Mutating a Helical Minibinder Against FlgN

The target is the flagellin biosynthesis protein FlgN from bacteria, a chaperone that helps export parts of the flagellum; the sequence used here may be one domain of it.

Target sequence: MAWEITMENNIDVYVSALHTSLHEKWELMQNLLKLTQEQEQILSKGEMEPDDFDALIQKKSVLLDRMGELDKGFQNLFDRIGTSLKEKKQQYKEQIQEMQELIRKITSCGVKLEALEKKNKNAFQTFTAQKHKEIHDFRVSNRTAVSYYKNMANQHQEGQSYFLDKKK

The binder is a minibinder of 79 residues, and this is where it starts.

Starting binder sequence: EEEEEEEEFEEIIKKAEKSDNLAEANKIIEKAFNKDDDDGSDKAFLIFLLAILFWIKLNKRFHKYLDEYKETKKFMIKK

Modelled complex:
């Protein structure tokens, strides 16, 4: 016994797959936004645990890889039925409108995410630069103290000034 | 008239493709949504193409941000 699948049944399946892909994309975008907001909170505290930050970055990396695979799948689906969907837009009007609203949500969320990522990038750079300065100043302070005692014994003013002004 | 509209869509897509500013690219996409509502013309194709383009740009941009964090995590490890 053989069933013949009509062209209309195939289009319905592809439209459903497009719609499902958009729902999954929306969920991934919301999860990415949540993680990016957690990153902002950690950075705003000014004290960051490296293991916690690395775990956050790894979670985001997994989400981004999954989103890339979804984007490829969505593009492939659209390449298959985009022309048919355009020709049959009145038949699928409601489904197209639902998918367009999901695209609006996803795209708007993406703009929010990119703005927050720029903010977090700047905060991270400031944080790491401040940590480098604090570590350097601590090490220089210790070496300056030792060098100061030696210079007081040996009378070498230039070395003392150079050592204190070494940071660039 | 249909031919003019398709040429306008191609220019919209080309403009979004060249934009380095995601907020500006999103503005172009929002404009496409408004056209679809007003014209009654077939804008669904444009919106899906713009979405795919935007998402590819977004994904590349975010991978860049992650790569920068991974590159600098060495500075976060104390000896």
């Amino acid at each position: 016994m053989a069933w013949e699948i009509t062209m209309e049944n195939n289009i319905d399946v592809y439209v459903s797959a497009l719609h499902t892909s958009l729902h999954e994309k929306w969920e991934l975008m919301q999860n990415l936004l949540k993680l990016t907001q957690e990153q902002e909170q950690i950075l705003s505290k000014g004290e960051m645990e490296p293991d916690d930050f690395d775990a956050l970055i790894q979670k985001k990396s997994v989400l981004l890889d999954r989103m890339g695979e979804l984007d490829k799948g969505f593009q492939n689906l659209f390449d298959r039925i985009g022309t048919s969907l355009k020709e049959k837009k009145q038949q699928y009007k409601e489904q197209i409108q639902e998918m367009q609203e999901l695209i609006r949500k996803i795209t708007s969320c993406g703009v929010k995410l990119e703005a927050l990522e720029k903010k977090n990038k700047n905060a991270f750079q400031t944080f790491t630069a401040q940590k480098h300065k604090e570590i350097h100043d601590f090490r220089v302070s210790n070496r300056t103290a030792v060098s100061y005692y030696k210079n007081m014994a040996n009378q070498h003013q230039e070395g003392q000034s150079y050592f204190l002004d070494k940071k660039k | 008239e249909e031919e003019e509209e398709e040429e306008e869509f191609e220019e919209i897509i080309k403009k979004a493709e060249k934009s380095d500013n995601l907020a500006e690219a999103n503005k172009i996409i929002e404009k496409a949504f408004n056209k679809d509502d007003d014209d009654g013309s077939d804008k669904a194709f444009l919106i899906f193409l713009l979405a795919i383009l935007f998402w590819i740009k977004l994904n590349k941009r975010f991978h860049k941000y992650l790569d920068e964090y991974k590159e600098t995590k060495k500075f976060m490890i104390k000896k």

The site on the target is built almost wholly from helices. It mixes greasy side chains, such as the target's Leu32, Leu64, Phe74, Phe78, Ile103 and Leu113, with charged ones, such as its Lys86, Arg104, Glu114 and Lys121. The binder meets it with its second and third helices and the loop between them. Every structure and every outcome below is computed, not measured: a model predicts the complex, and its score for the interface stands in for binding. Each step makes two mutations in the best design so far, and they are carried forward only if the prediction improves.

What happens in the binder's loop when Asp37 to Ser is combined with Ser41 to Gly? Predicted binding is unchanged, so the best design so far stays as it was. Residue 37 has no steady contact with the target in either version. Ser41 only brushes the target's Lys89, and Gly41 does little more, grazing Lys86 and Lys89. Nearby, the binder's Asp42 loses its packing against Lys86. The even result probably reflects how little these two side chains were doing.

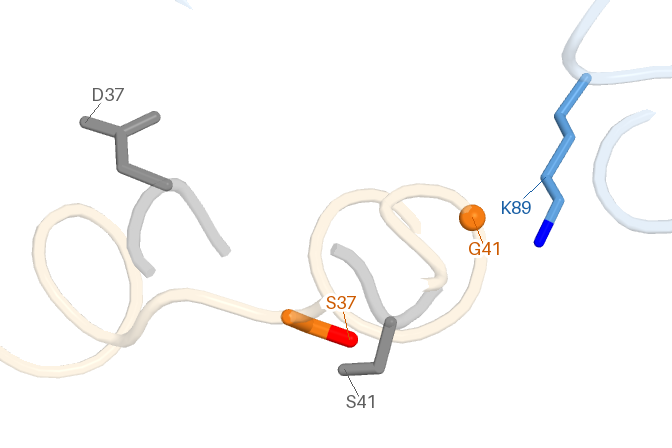
Close-up of Ser41 to Gly and Asp37 to Ser in the binder, with the target's Lys89; the old side chains are gray, the new ones orange and the target's residue blue. Dashes in these pictures mark polar contacts in a single prediction; the text counts only contacts that most of the models share.

What if Asp42 to Met, in the loop, is joined by Phe62 to His, in helix 3? This pair is inferior by the score and is not kept. Met42 still packs on the target's Lys86, as Asp42 did. Phe62 sat against the target's Leu32, Leu64, Leu113, Glu114 and Glu117, while His62 keeps only Leu64 and Leu113. The binder's Glu30 also loses its salt bridge with Arg104. A likely reason is that histidine, smaller and more polar than phenylalanine, suits the leucines less well.

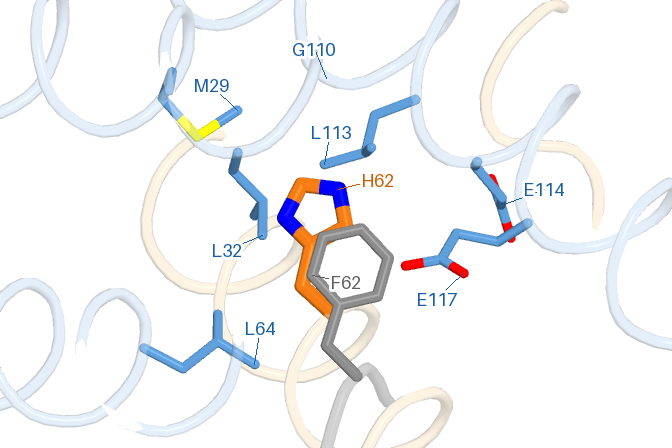
Close-up of Phe62 to His in the binder, with the target's Met29, Leu32, Leu64, Gly110, Leu113, Glu114 and Glu117.

Can helix 3 take Arg61 to Trp together with Phe75 to Leu? The pair is computed to be unfavorable, and the earlier side chains remain. Arg61 had packed on the target's Glu114 and formed a salt bridge with it; Trp61 packs on Glu114 and Glu117 but carries no charge to pair with either, which may be part of the cost. Phe75 gives up its packing on His132, and Leu75 finds no steady partner. The binder's Ile47 also loses Gln100 and Ile103.

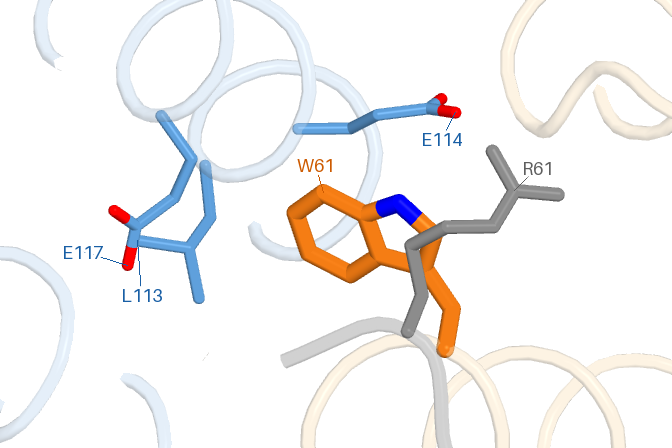
Close-up of Arg61 to Trp in the binder, with the target's Leu113, Glu114 and Glu117.

How does the design respond to Phe33 to Met in helix 2 and Asn59 to Leu in helix 3? Computed binding goes up, and both mutations join the best design so far. Met33 keeps the target's Arg104 and trades Gln100 for Ile103. Asn59 had made a hydrogen bond to the backbone of Leu64; Leu59 instead packs on Leu64 and Met67. A greasy side chain plausibly suits those greasy neighbors better, though the two mutations were not tested apart.

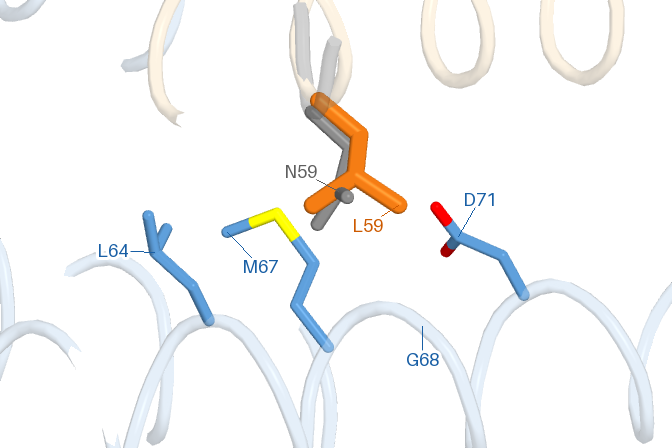
Close-up of Asn59 to Leu in the binder, with the target's Leu64, Met67, Gly68 and Asp71.

Would Phe62 to Tyr work alongside its neighbor, His63 to Val? By the score this version is far inferior, so neither is adopted. Tyr62 still packs on the target's Leu32, Leu64, Leu113 and Glu117, while Val63 loses the contact His63 had with Leu64. Further off, Asn26 loses a hydrogen bond to Thr107 and Glu30 its salt bridge with Arg104. Tyrosine's added hydroxyl may be unwelcome among the leucines, but the contacts alone don't account for so large a drop.

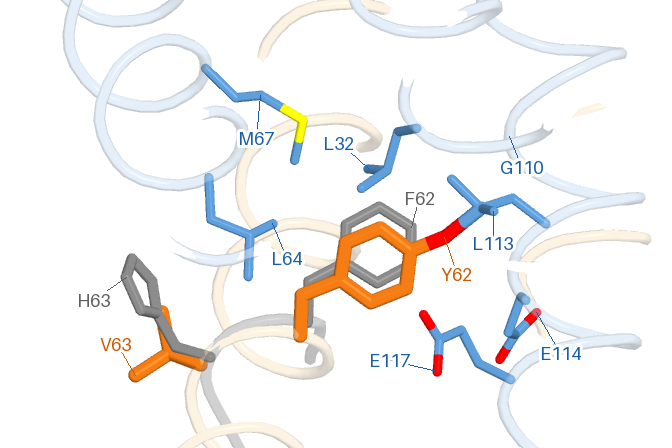
Close-up of Phe62 to Tyr and His63 to Val in the binder, with the target's Leu32, Leu64, Met67, Gly110, Leu113, Glu114 and Glu117.

What do Leu22 to Ile, in helix 2, and Trp55 to Pro, in helix 3, do together? Predicted binding is greatly reduced, and the design reverts. Leu22 had packed on the target's Glu114, and Trp55 on Leu22, Lys25, Asp71, Phe74 and Ile106. The model can't place either replacement with confidence, so there are no new contacts to compare. Proline tends to break helices, which makes it the likelier culprit.

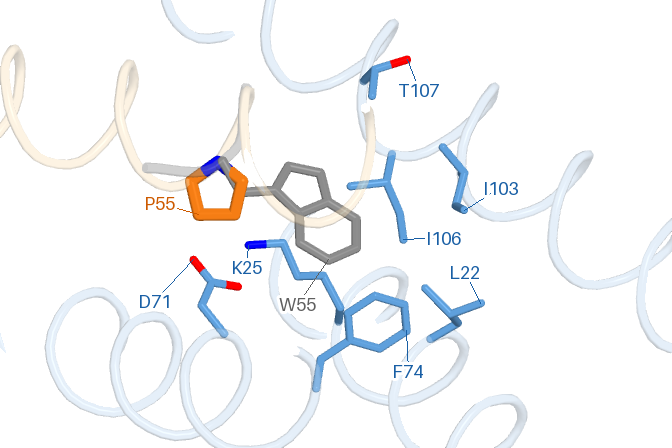
Close-up of Trp55 to Pro in the binder, laid onto the earlier design's pose, with the target's Leu22, Lys25, Asp71, Phe74, Ile103, Ile106 and Thr107.

Does a larger ring help at position 62, if Phe62 to Trp comes with Tyr69 to Met? Computed binding goes down, and the best design so far is retained. Trp62 actually touches more of the target, adding Met29, Gly110 and Glu114, the last with a hydrogen bond. Met69, however, gives up Tyr69's hydrogen bonds to Gln39 and to the backbone of Lys121, along with its packing on Phe53. Methionine's side chain can't replace those hydrogen bonds, which may outweigh the gains.

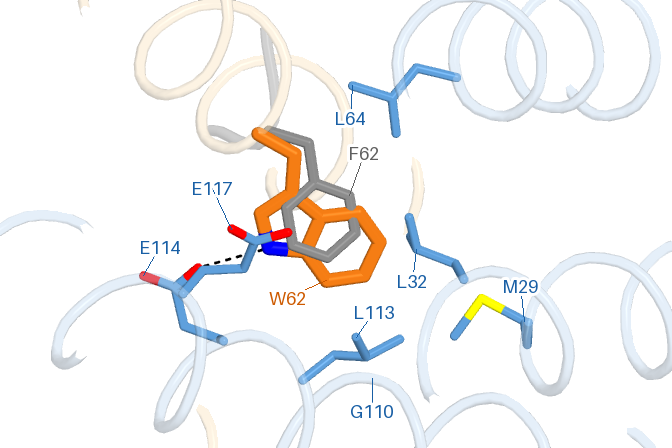
Close-up of Phe62 to Trp in the binder, with the target's Met29, Leu32, Leu64, Gly110, Leu113, Glu114 and Glu117.

What follows from two aromatic swaps in helix 3, Phe45 to Tyr and Trp55 to Phe? The new version is superior by the score and becomes the best design so far. Tyr45 stays on the target's Phe78 and Gly82 and adds Lys86. Phe55 keeps all five of Trp55's partners: Leu22, Lys25, Asp71, Phe74 and Ile106. The binder's Leu22 also gains a backbone hydrogen bond to Glu114. Perhaps the smaller ring fills the space at position 55 with less strain, but the pair can't be untangled.

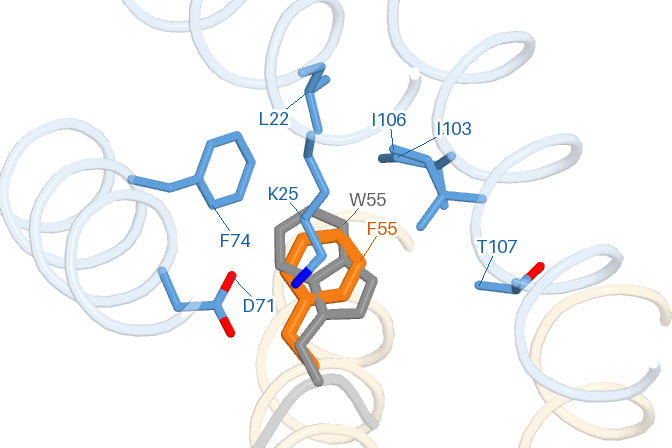
Close-up of Trp55 to Phe in the binder, with the target's Leu22, Lys25, Asp71, Phe74, Ile103, Ile106 and Thr107.

Can more aromatic surface help, through Leu58 to Phe and Lys73 to Tyr? The prediction barely moves, and the two are left out. Phe58 keeps the target's Met29, drops Met67 and reaches Leu32, Gly110 and Leu113. Tyr73 loses the salt bridge with Asp54 but still packs on it, and adds Pro50 and Phe53. The extra packing may roughly pay for the lost charge pair.

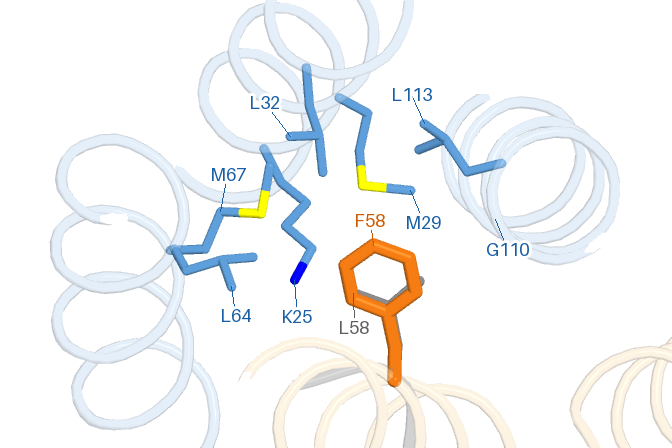
Close-up of Leu58 to Phe in the binder, with the target's Lys25, Met29, Leu32, Leu64, Met67, Gly110 and Leu113.

What if the charge changes at two loop positions, with Asn21 to Asp and Lys79 to Glu? Predicted binding is again level, and the design stands. Asp21 merely grazes the target's Glu114, just as Asn21 did. Lys79 loses its hydrogen bond and packing with His132, whereas Glu79 forms a salt bridge with Arg139. With its charge reversed, residue 79 seems to swap one partner for another.

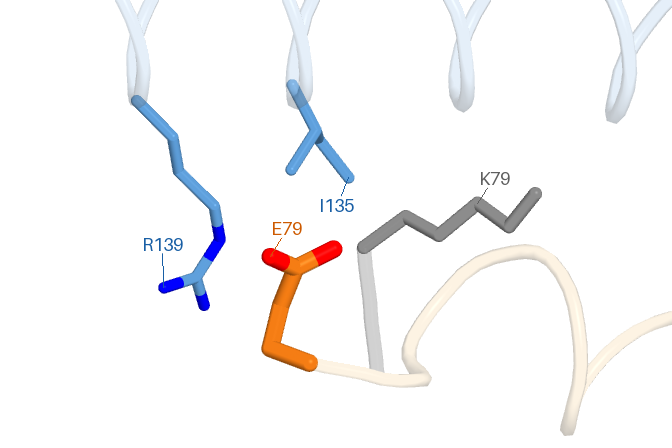
Close-up of Lys79 to Glu in the binder, with the target's Ile135 and Arg139.

Is there room for Ile47 to Phe, made along with Glu71 to Leu? The result is computed to be unfavorable, and Ile47 and Glu71 stay. Phe47 holds the target's Gln100 and adds Ile103, and residue 71 has no steady contact either way. Elsewhere, though, Asn26 loses its packing on Thr107, Met33 on Ile103 and Phe55 on Asp71. The bulkier ring may be pushing its neighbors aside.

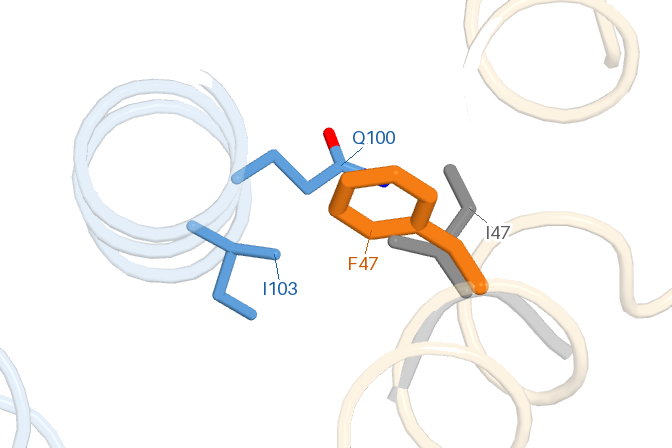
Close-up of Ile47 to Phe in the binder, with the target's Gln100 and Ile103.

What becomes of helix 3 with Phe54 to Ser and Glu71 to Val? This version scores as inferior and is set aside. Phe54 packs on the target's Thr107, which Ser54 scarcely reaches, and residue 71 again has no steady contact. Leu58 and Leu59 both lose Met67. Serine is probably too small and polar to stand in for the ring.

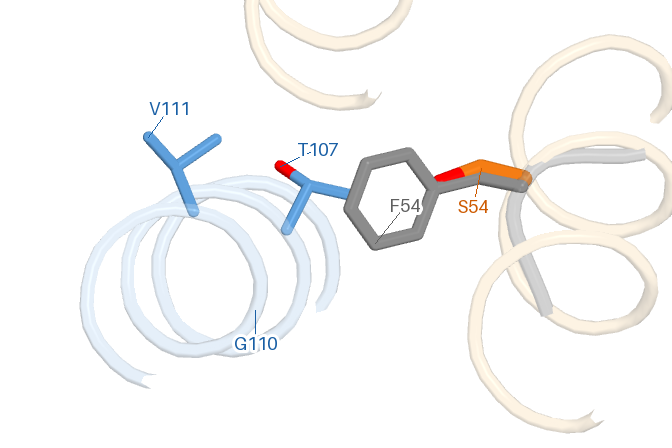
Close-up of Phe54 to Ser in the binder, with the target's Thr107, Gly110 and Val111.

How much do Phe75 to Ile and Met76 to Pro matter near the end of helix 3? Hardly at all by the score, and the sequence is not updated. In this design Phe75 has no steady contact, while Ile75 packs on the target's Thr128 and Lys131. Met76 had packed on Phe124, Phe127 and Thr128, all of which Pro76 loses. The gain at one position may offset the loss at the other.

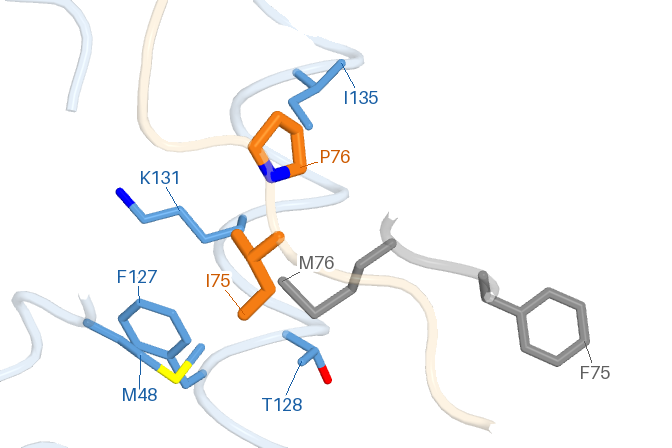
Close-up of Phe75 to Ile and Met76 to Pro in the binder, with the target's Met48, Phe127, Thr128, Lys131 and Ile135.

Could helix 2 accept Leu22 to Lys and Ala23 to Val? Predicted binding falls steeply, and both are dropped. Leu22's packing on the target's Glu114 and its backbone hydrogen bond there disappear; Lys22 has no steady contact, despite a charge opposite to glutamate's. Val23 loses even the faint touch Ala23 had on Val111 and Glu114. This end of the helix seems to lose its footing, though the contacts don't show why the fall is so large.

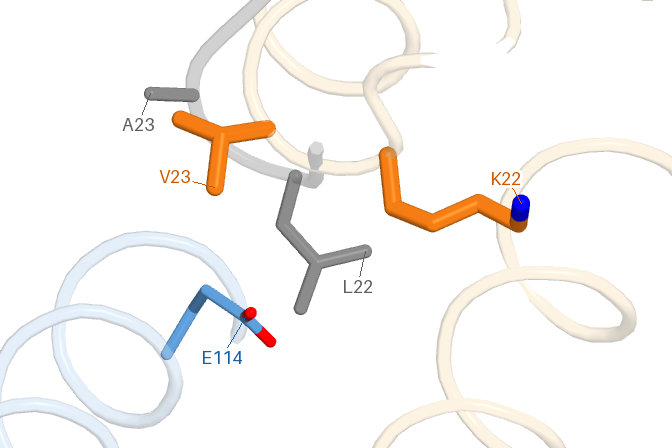
Close-up of Leu22 to Lys and Ala23 to Val in the binder, with the target's Glu114.

Does helix 3 need its charges at Glu68 to Gln and Lys70 to Leu? Apparently not: the score is about even, and the original pair is kept. Glu68's salt bridge with the target's Lys121 gives way to a hydrogen bond and packing from Gln68. Lys70 had packed on Ile57, which Leu70 only skims. Glutamine is still polar enough to partner a lysine, which may be why little changes.

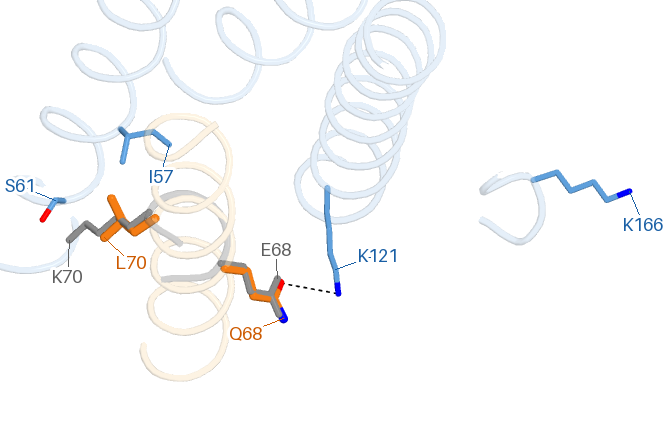
Close-up of Glu68 to Gln and Lys70 to Leu in the binder, with the target's Ile57, Ser61, Lys121 and Lys166.

And what of two gentler swaps, Arg61 to Lys and Thr72 to Val? Predicted binding holds steady, so neither is carried forward. Lys61 preserves both the packing and the salt bridge with the target's Glu114, and Val72 stays on Phe124 and Thr128. Since lysine has the same positive charge as arginine, an even result is unsurprising.

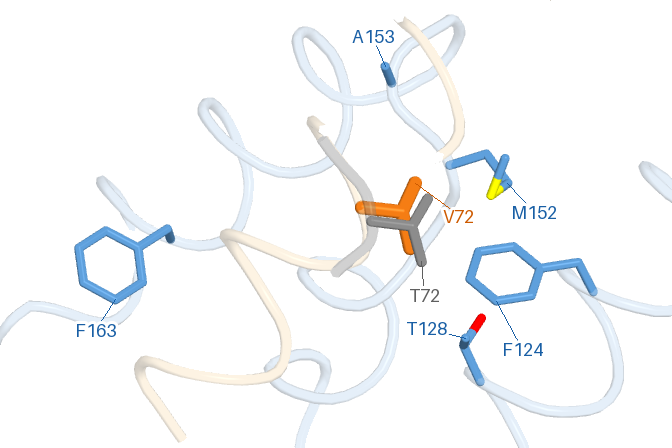
Close-up of Thr72 to Val in the binder, with the target's Phe124, Thr128, Met152, Ala153 and Phe163.

The overall best is therefore the design carrying Phe33 to Met, Asn59 to Leu, Phe45 to Tyr and Trp55 to Phe. It is computed to be far superior to the starting binder, and the model is confident of its interface. Whether it truly binds is unknown.

Final binder sequence: EEEEEEEEFEEIIKKAEKSDNLAEANKIIEKAMNKDDDDGSDKAYLIFLLAILFFIKLLKRFHKYLDEYKETKKFMIKK

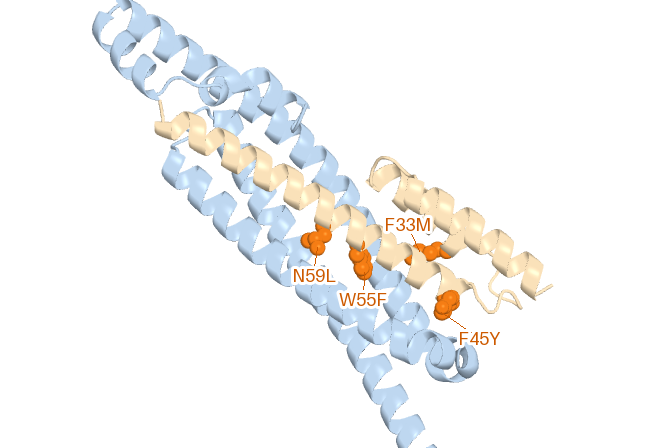
The whole final complex, with the target pale blue, the binder pale orange and the side chains that differ from the start shown as orange spheres.

What does this target want from a binder? The predictions favor a third helix that lays greasy and aromatic side chains along the groove. Position 62 is best left as Phe: His, Tyr and Trp all scored lower, though each came with a second mutation. Position 54 also favors Phe over Ser, and position 47 favors Ile over Phe; in both cases the accompanying change, at residue 71, touched nothing. Leu at 59, Phe at 55, Tyr at 45 and Met at 33 are favored too, but only as the pairs in which they arrived. Position 58 accepts Leu or Phe.

Polar groups matter where they have a partner. A positive charge at 61 suits the target's Glu114, and either Arg or Lys provides it. Tyr69, with its hydrogen bonds, looks worth keeping, as does Leu22 in helix 2, although the evidence for both comes from paired mutations. Position 68 can be Glu or Gln facing Lys121. The loop positions 21, 37, 41 and 79 look tolerant, as do 72, 73, 75 and 76 toward the end of helix 3. Above all, the predictions advise against proline in the middle of helix 3, and against putting small or polar side chains where a ring meets the target's greasy surface.